The target is D-alanine--poly(phosphoribitol) ligase subunit 2 from Actinomycetes. Its binding site spans short helices and adjoining loops, with hydrophobic side chains set among acidic ones. The binder is a 125-residue nanobody, numbered sequentially rather than by an antibody scheme.

Target sequence: MSAAAVHDRVREFVLDSLLLGDADRMPADDDSLLESGVIDSTGILELIEFLEEAFGVHVADDETVPGNLDGINRVVAYVARKQS

Starting binder: QVQLQESGGGLVQAGGSLRLSCAASGRTSLINTMGWFRQAPGKEREFVAAILWSSGSTKYVDSVKGRFTISRDNSKNTVYLEMNSLKPEDTAVYYCGAAVFMRGVATSEEAYAYWGQGTQVTVSS

Folding the sequences together gives this model.
Amino acid sequence: MSAAAVHDRVREFVLDSLLLGDADRMPADDDSLLESGVIDSTGILELIEFLEEAFGVHVADDETVPGNLDGINRVVAYVARKQS
Amino acid sequence: QVQLQESGGGLVQAGGSLRLSCAASGRTSLINTMGWFRQAPGKEREFVAAILWSSGSTKYVDSVKGRFTISRDNSKNTVYLEMNSLKPEDTAVYYCGAAVFMRGVATSEEAYAYWGQGTQVTVSS
Repeated sequence: MSAAAVHDRVREFVLDSLLLGDADRMPADDDSLLESGVIDSTGILELIEFLEEAFGVHVADDETVPGNLDGINRVVAYVARKQS
Repeated sequence: QVQLQESGGGLVQAGGSLRLSCAASGRTSLINTMGWFRQAPGKEREFVAAILWSSGSTKYVDSVKGRFTISRDNSKNTVYLEMNSLKPEDTAVYYCGAAVFMRGVATSEEAYAYWGQGTQVTVSS
């Protein structure tokens, strides 16, 4: 899947599932999901489940770290690494 | 969104004891694991001990097992590191950290999103 397609799917998940359609709260692609208040402990689990289902990747326990998951661009880069 | 404040460091003779505290504030519901790391001069920061916020499950680095105990006060959002039988090699700046993304007890530094400023522990021989 192209990086642009992955990016679109991740942004859609953030808007629909984490923000429940509240576009005014949509973070910038480089913003921290934690610091922007977009994600909480339940949202982290939902994000992981989404990534595995949407992109067919396996998220190992030692990969659930802020460097991989705390931002739209970080998530997209992580998926690209897992799909290569 | 999570602030951590360590206290309890100081100078102690070998064989002595210290108790470190780390108070968490802000969005503490995010916290999966609280942990202690330490950094001696010229060395990398290393894992010491961690406790799972929900269950109290703990992990320790081998060099401190039997001497250090990590615990949590349910009412104060505070974790403690009870350090007994201290040795000169325990001398370091001790950092409290909070991990938010991990499943299970987080023992690697990269899992920790929030850090305190550190407290100095000096063990003289």

The binder initially reaches the site mainly through CDR3, with F101 against a hydrophobic patch that includes target L34, I44 and L69. All structures and binding outcomes here come from computation, not measurement. Mutations are always in the binder, and each mutant is compared with the parent sequence, the best design up to that point.

## Mutant 1

Engagement of the target by the mutant with V to I at position 100, R to K at 103 and Y to F at 114 is predicted to wane. In the parent, these CDR3 residues respectively touch target L34, form a salt bridge with D61 and hydrogen-bond to E35. Lysine keeps the charge but has less reach than arginine. The mutant cannot be placed reliably, so its contacts are unknown and the cause is unresolved.

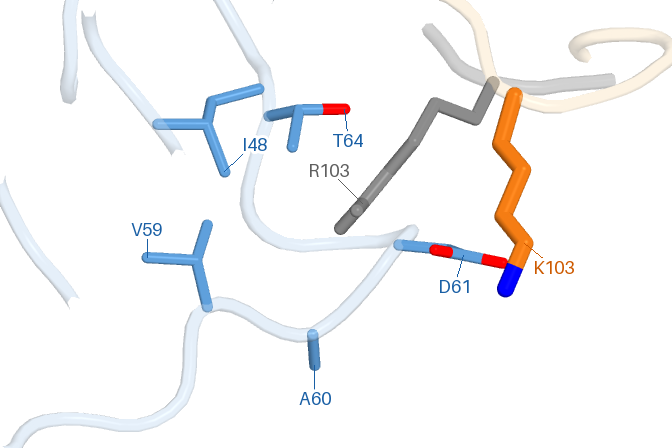
R to K at 103, overlaid on the parent's pose near target I48, V59 and D61, with the old side chain gray, the new one orange and target residues blue. In every panel, a dashed line is a polar contact in that particular model; a bond that most other predictions lack is treated as absent in the text.

## Mutant 2

For this binder, F to L at position 101, A to P at 111 and Y to P at 114 are predicted to hinder binding. Leucine offers the hydrophobic patch less surface than the F101 ring, and two prolines constrain the CDR3 backbone. Either could matter, but no dependable pose emerges.

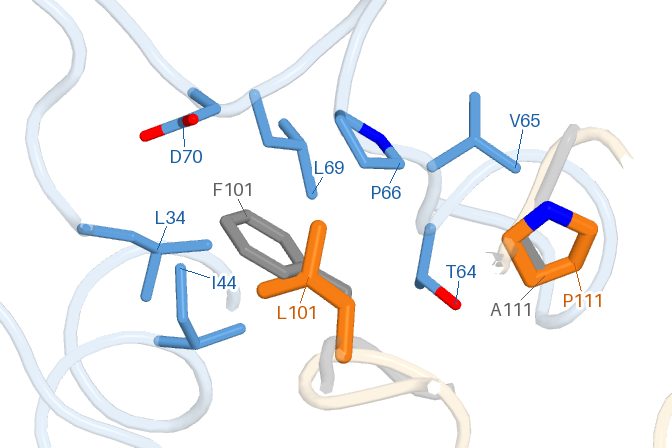
F to L at 101 and A to P at 111, with target L34, I44, V65 and P66.

## Mutant 3

Introducing L to W at position 30, A to W at 113 and Y to F at 114 is expected to lower binding. L30 in CDR1 rests against target L34 and D40, while A113 only grazes L34 and P66. Two tryptophans may be too bulky here, though the mutant's placement is too uncertain to tell.

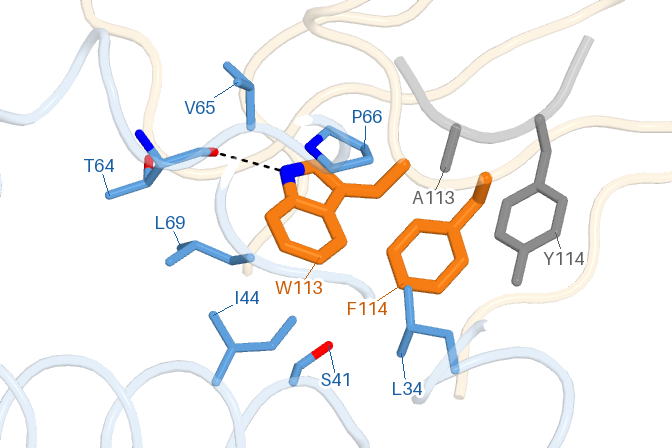
A to W at 113 and Y to F at 114, with target L34, V65 and P66.

## Mutant 4

Engagement by the mutant with F to Y at position 101, M to Y at 102 and A to D at 113 is predicted to intensify greatly. It becomes the parent sequence.

Y101 keeps a ring against target L34, I44 and L69, adds I39 and P66, and gains a hydrogen bond to D70. Tyrosine plausibly suits a hydrophobic patch with an acidic rim. Position 101 gives up target T64 and V65, but Y102 now makes a backbone-to-backbone hydrogen bond with T64 and lies against D62 and V65, which methionine only brushed. D113 settles against target L34 and P66, despite the like charge of nearby D70.

Elsewhere, binder Q1 gains a hydrogen bond to the target's L34 backbone, while R103 loses its salt bridge to D61 and its bond to the V59 backbone. The gain belongs to the three mutations together.

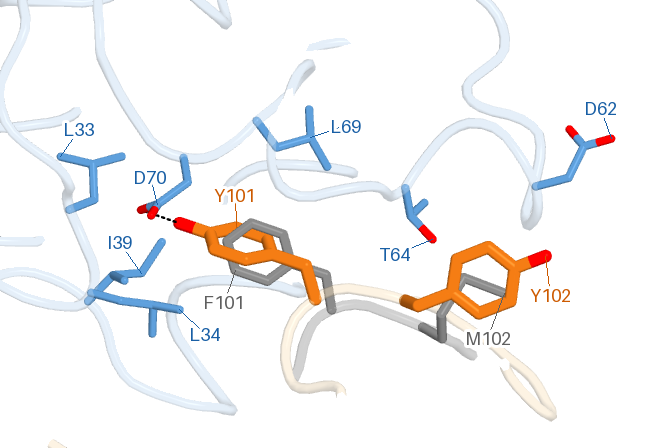
F to Y at 101 and M to Y at 102, with target L34, I39, D62, T64 and D70.

## Mutant 5

For this binder, L to H at position 30, Y to I at 102 and Y to F at 114 are predicted to hinder binding severely. Isoleucine replaces the ring lying against target D62 and V65, and its branching might disturb the backbone pairing with T64. Without a trustworthy pose, that remains a guess.

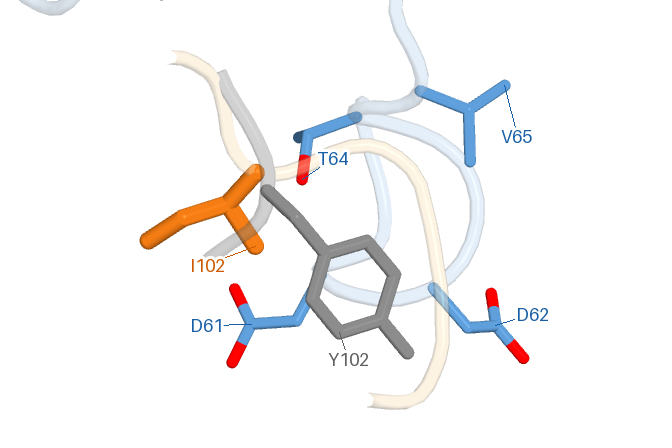
Y to I at 102, overlaid on the parent's pose beside target D62, T64 and V65.

## Mutant 6

Introducing Y to W at position 101 and A to S at 111 is expected to lower binding sharply. W101 still occupies the patch, adding target V65 and a backbone hydrogen bond to T64, but loses L34 and the hydrogen bond to D70. S111 makes no lasting contact where alanine skimmed target V65 and P66.

Binder R27 and L30 pick up target L34, while Q1 and D113 let go of it and Y102 leaves V65. The larger ring seems to rearrange its neighbors while giving up a useful polar anchor, although the serine's share is not isolated.

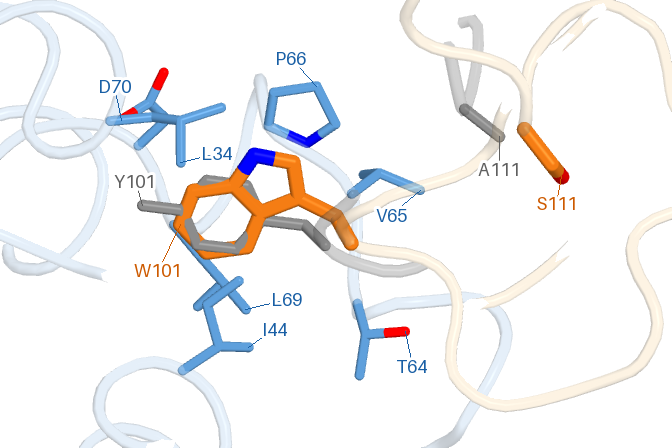
Y to W at 101 and A to S at 111, with target L34, I44, V65 and D70.

## Mutant 7

Engagement by the mutant with R to S at position 27, R to N at 103 and D to L at 113 is predicted to wane steeply. In the parent, R27 hydrogen-bonds to the target's I39 backbone, and R103 stretches across L45, I48, D61 and T64. Shorter side chains may reach neither spot, and losing both arginines removes positive charge facing an acidic target. The new pose is unresolved.

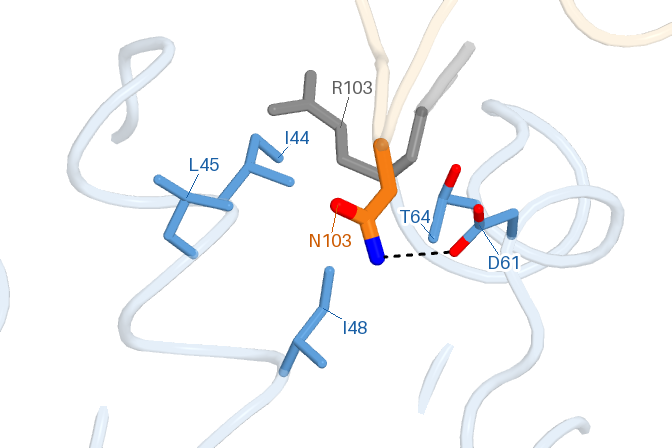
R to N at 103, with target L45, I48, D61 and T64.

## Mutant 8

For this binder, L to P at position 30, R to A at 103 and Y to M at 114 are predicted to hinder binding greatly. No reliable complex emerges. Alanine probably cannot cover target L45 and I48 as arginine's long stem does, and proline may distort CDR1 beside target D40.

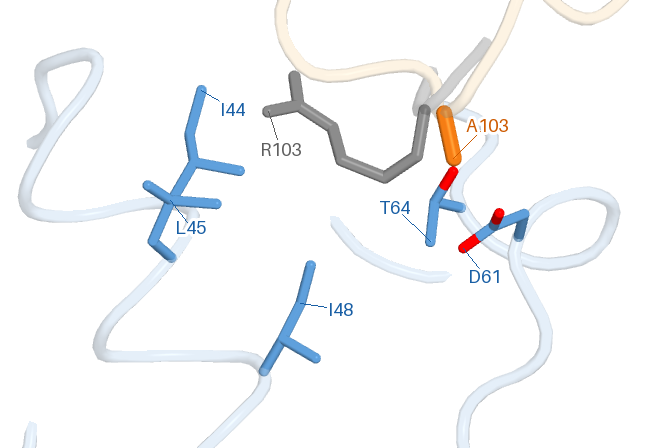
R to A at 103, overlaid on the parent's pose near target L45, I48 and D61.

## Mutant 9

Introducing L to S at position 30, Y to T at 101 and Y to F at 102 is expected to lower binding substantially. Threonine keeps a hydroxyl but is probably too short to fill the patch and reach target D70. F102 keeps the ring, yet its effect cannot be separated out, and the binder's placement is uncertain.

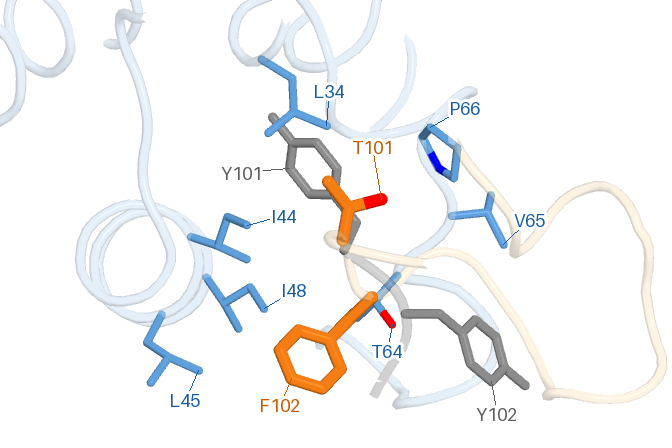
Y to T at 101 and Y to F at 102, overlaid on the parent's pose near target L34, I44 and V65.

## Mutant 10

Engagement by the mutant with R to I at position 27, Y to M at 101 and D to V at 113 is predicted to wane markedly. The new side chains cannot replace the hydrogen bonds from R27 to the target's I39 backbone or from Y101 to D70. Removing the like charge at 113 does not rescue the combination, which has no credible pose.

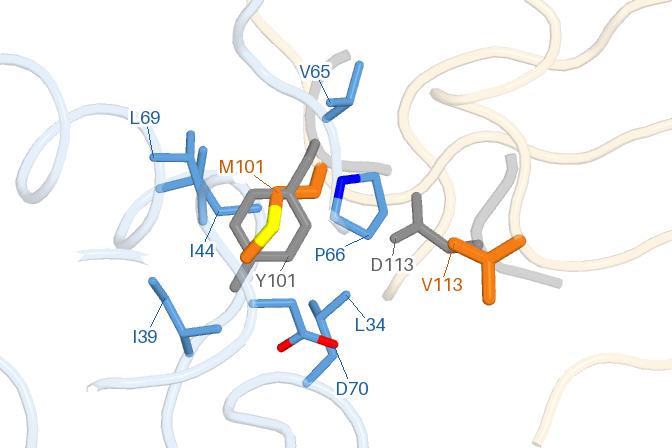
Y to M at 101 and D to V at 113, with target L34, I39, P66 and D70.

## Mutant 11

For this binder, S to G at position 29, Y to G at 102 and D to A at 113 are predicted to hinder binding heavily. The parent's S29 and Y102 hydrogen-bond through their backbones to target S41 and T64, respectively. Glycine can make such bonds, but may leave both loops too flexible to hold them. The mutant's contacts cannot be established.

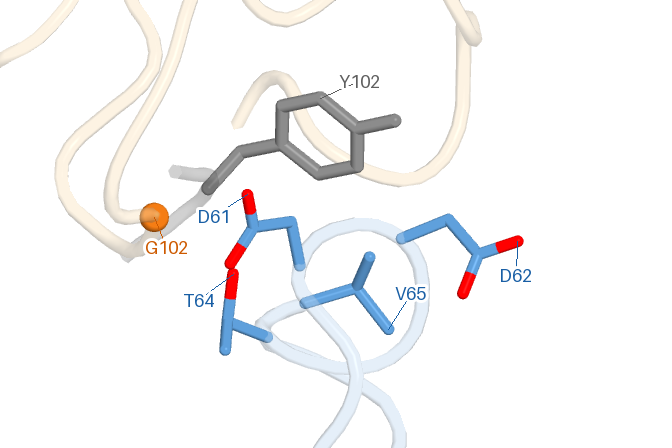
Y to G at 102, with target D61, D62, T64 and V65.

## Mutant 12

Introducing R to L at position 27, S to T at 29 and E to L at 110 is expected to lower binding considerably. E110 only skims target V65 and P66 in the parent, whereas R27 and S29 hydrogen-bond to I39 and S41. Positions 101 to 103 are untouched, so the drop hints that CDR1 matters too, though no firm pose supports this.

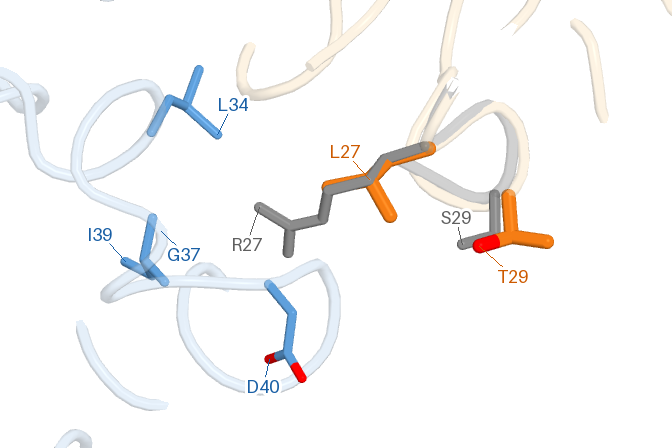
R to L at 27 and S to T at 29, overlaid on the parent's pose near target L34, I39 and D40.

## Mutant 13

Engagement by the mutant with R to Y at position 103, Y to R at 112 and Y to W at 114 is predicted to fall off sharply. A rigid ring may follow the surface from target L45 to D61 less well than arginine. The other mutations alter a marginal contact with target P66 and the contact with E35. The pose is too doubtful to apportion the loss.

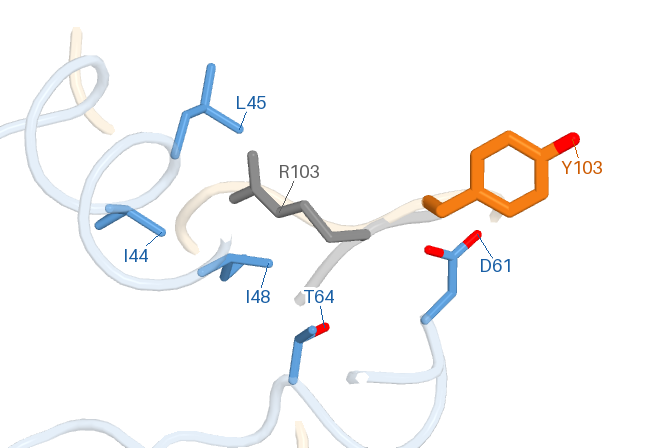
R to Y at 103, overlaid on the parent's pose near target L45, I48 and D61.

## Mutant 14

For this binder, V to A at position 100 and Y to F at 114 are predicted to help binding greatly. This mutant becomes the parent sequence.

A100 still touches target L34. F114 loses the hydrogen bond and contact with target E35 and only brushes L34. Binder R27 gains a hydrogen bond to the target's L34 backbone and L30 regains contact with that residue, while Q1 loses its bond there.

Smaller side chains may let CDR1 close around target L34. However, mutant 6 shows the same CDR1 gains, so these contacts alone do not explain the result. F114 also occurs in three poorer mutants, so its effect may depend on the accompanying mutations.

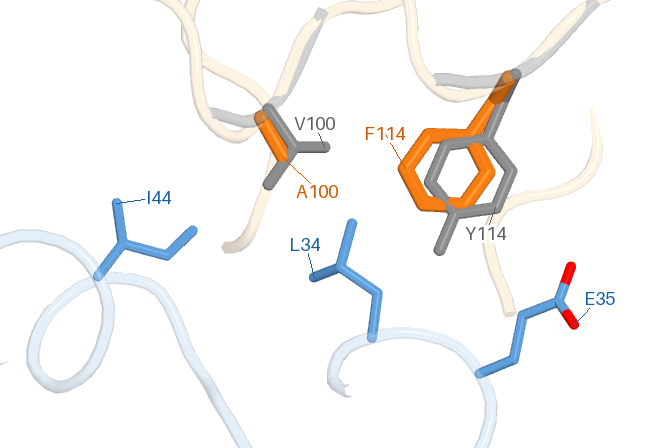
V to A at 100 and Y to F at 114, with target L34, E35 and I44.

## Mutant 15

Introducing Y to W at position 101, Y to F at 102 and A to G at 111 is expected to lower binding steeply. Both central positions stay aromatic but lose their hydroxyls. Tryptophan may again miss the hydrogen bond to target D70, as in mutant 6, though here the pose is undetermined.

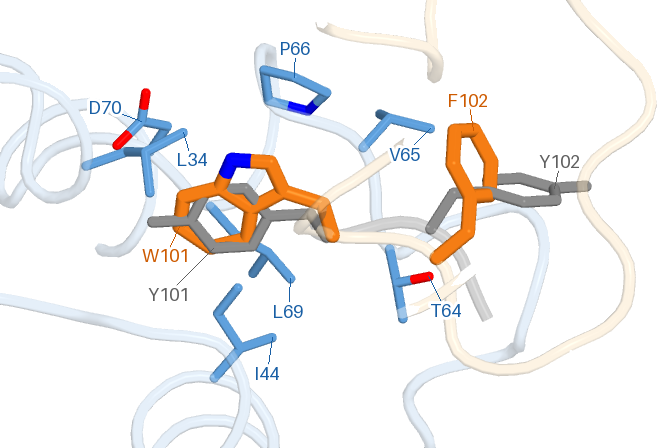
Y to W at 101 and Y to F at 102, with target L34, V65 and D70.

## Mutant 16

Engagement by the mutant with Y to I at position 101, Y to L at 102 and R to W at 103 is predicted to wane drastically. The stretch spanning target L34, I48, V65 and D70 loses both hydroxyls and its positive charge. No convincing pose results, suggesting that hydrophobicity alone does not satisfy this mixed surface.

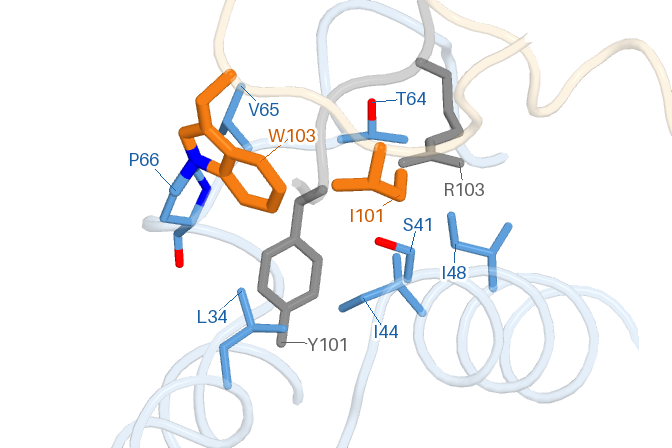
Y to I at 101 and R to W at 103, with target L34, I44, I48 and T64.

## Mutant 17

For this binder, Y to G at position 102, Y to E at 112 and D to Y at 113 are predicted to hinder binding severely. Glycine removes the ring against target D62 and V65, tyrosine adds bulk beside L34 and P66, and glutamate brings a charge near P66. With no secure placement, any of these could be responsible.

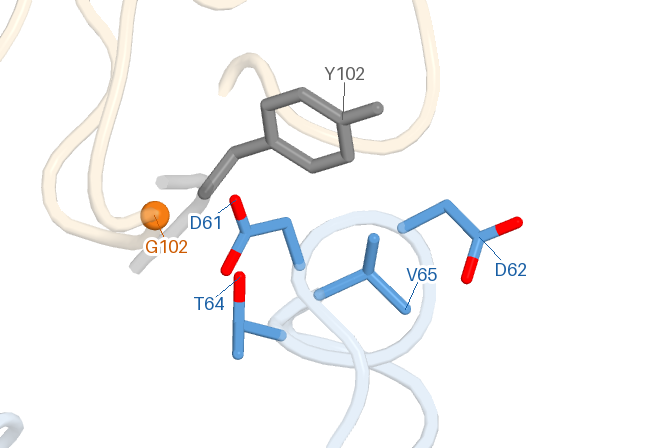
Y to G at 102, with target D61, D62, T64 and V65.

## Mutant 18

Introducing Y to W at position 101 and Y to R at 102 is expected to lower binding greatly. Arginine could in principle pair with target D62, but the mutant yields no reliable pose. Any such attraction apparently fails to offset replacing the two tyrosines.

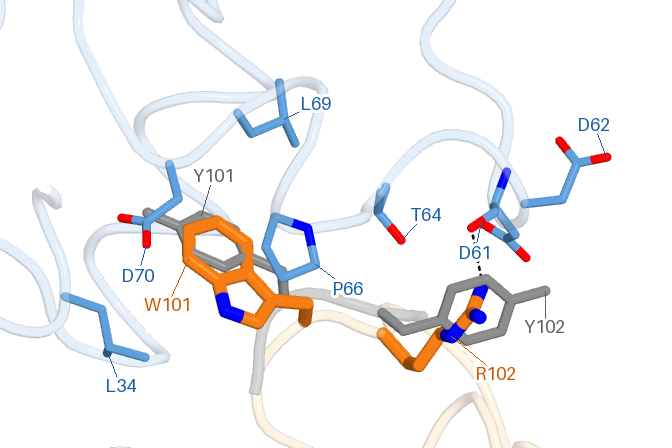
Y to W at 101 and Y to R at 102, with target L34, D61, D62 and D70.

## What the predictions favor

The best design is mutant 14, which carries A100, Y101, Y102, D113 and F114. Its interface is modelled with confidence, and its predicted binding is far better than the starting binder's.

Final binder: QVQLQESGGGLVQAGGSLRLSCAASGRTSLINTMGWFRQAPGKEREFVAAILWSSGSTKYVDSVKGRFTISRDNSKNTVYLEMNSLKPEDTAVYYCGAAAYYRGVATSEEAYDFWGQGTQVTVSS

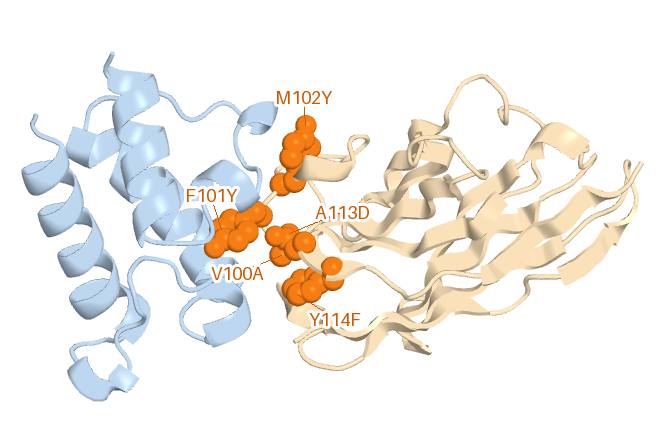
The final complex, with the target pale blue, the binder pale orange and side chains that differ from the start shown as orange spheres.

Every mutant combines mutations, so single-position preferences are inferences. The predictions favor an interface carried by binder positions 101 to 103. Position 101 suits tyrosine, with its ring on target L34, I39, I44, P66 and L69 and its hydroxyl available to D70. Position 102 suits a tyrosine that lies against target D62 and V65 while its backbone pairs with T64. Position 103 suits a long, flexible arginine across target L45, I48 and D61, even without a salt bridge.

Around this core, the predictions favor keeping CDR1's R27 for the target's L34 and I39 backbones, S29 for S41, and L30 for L34 and D40. Small A100 works together with F114, with no need for a hydrogen bond from 114 to target E35, and D113 is tolerated near target D70. They disfavor combinations that put tryptophan or a nonaromatic residue at 101, replace Y102 or either interface arginine, or add proline or glycine to the contacting loops.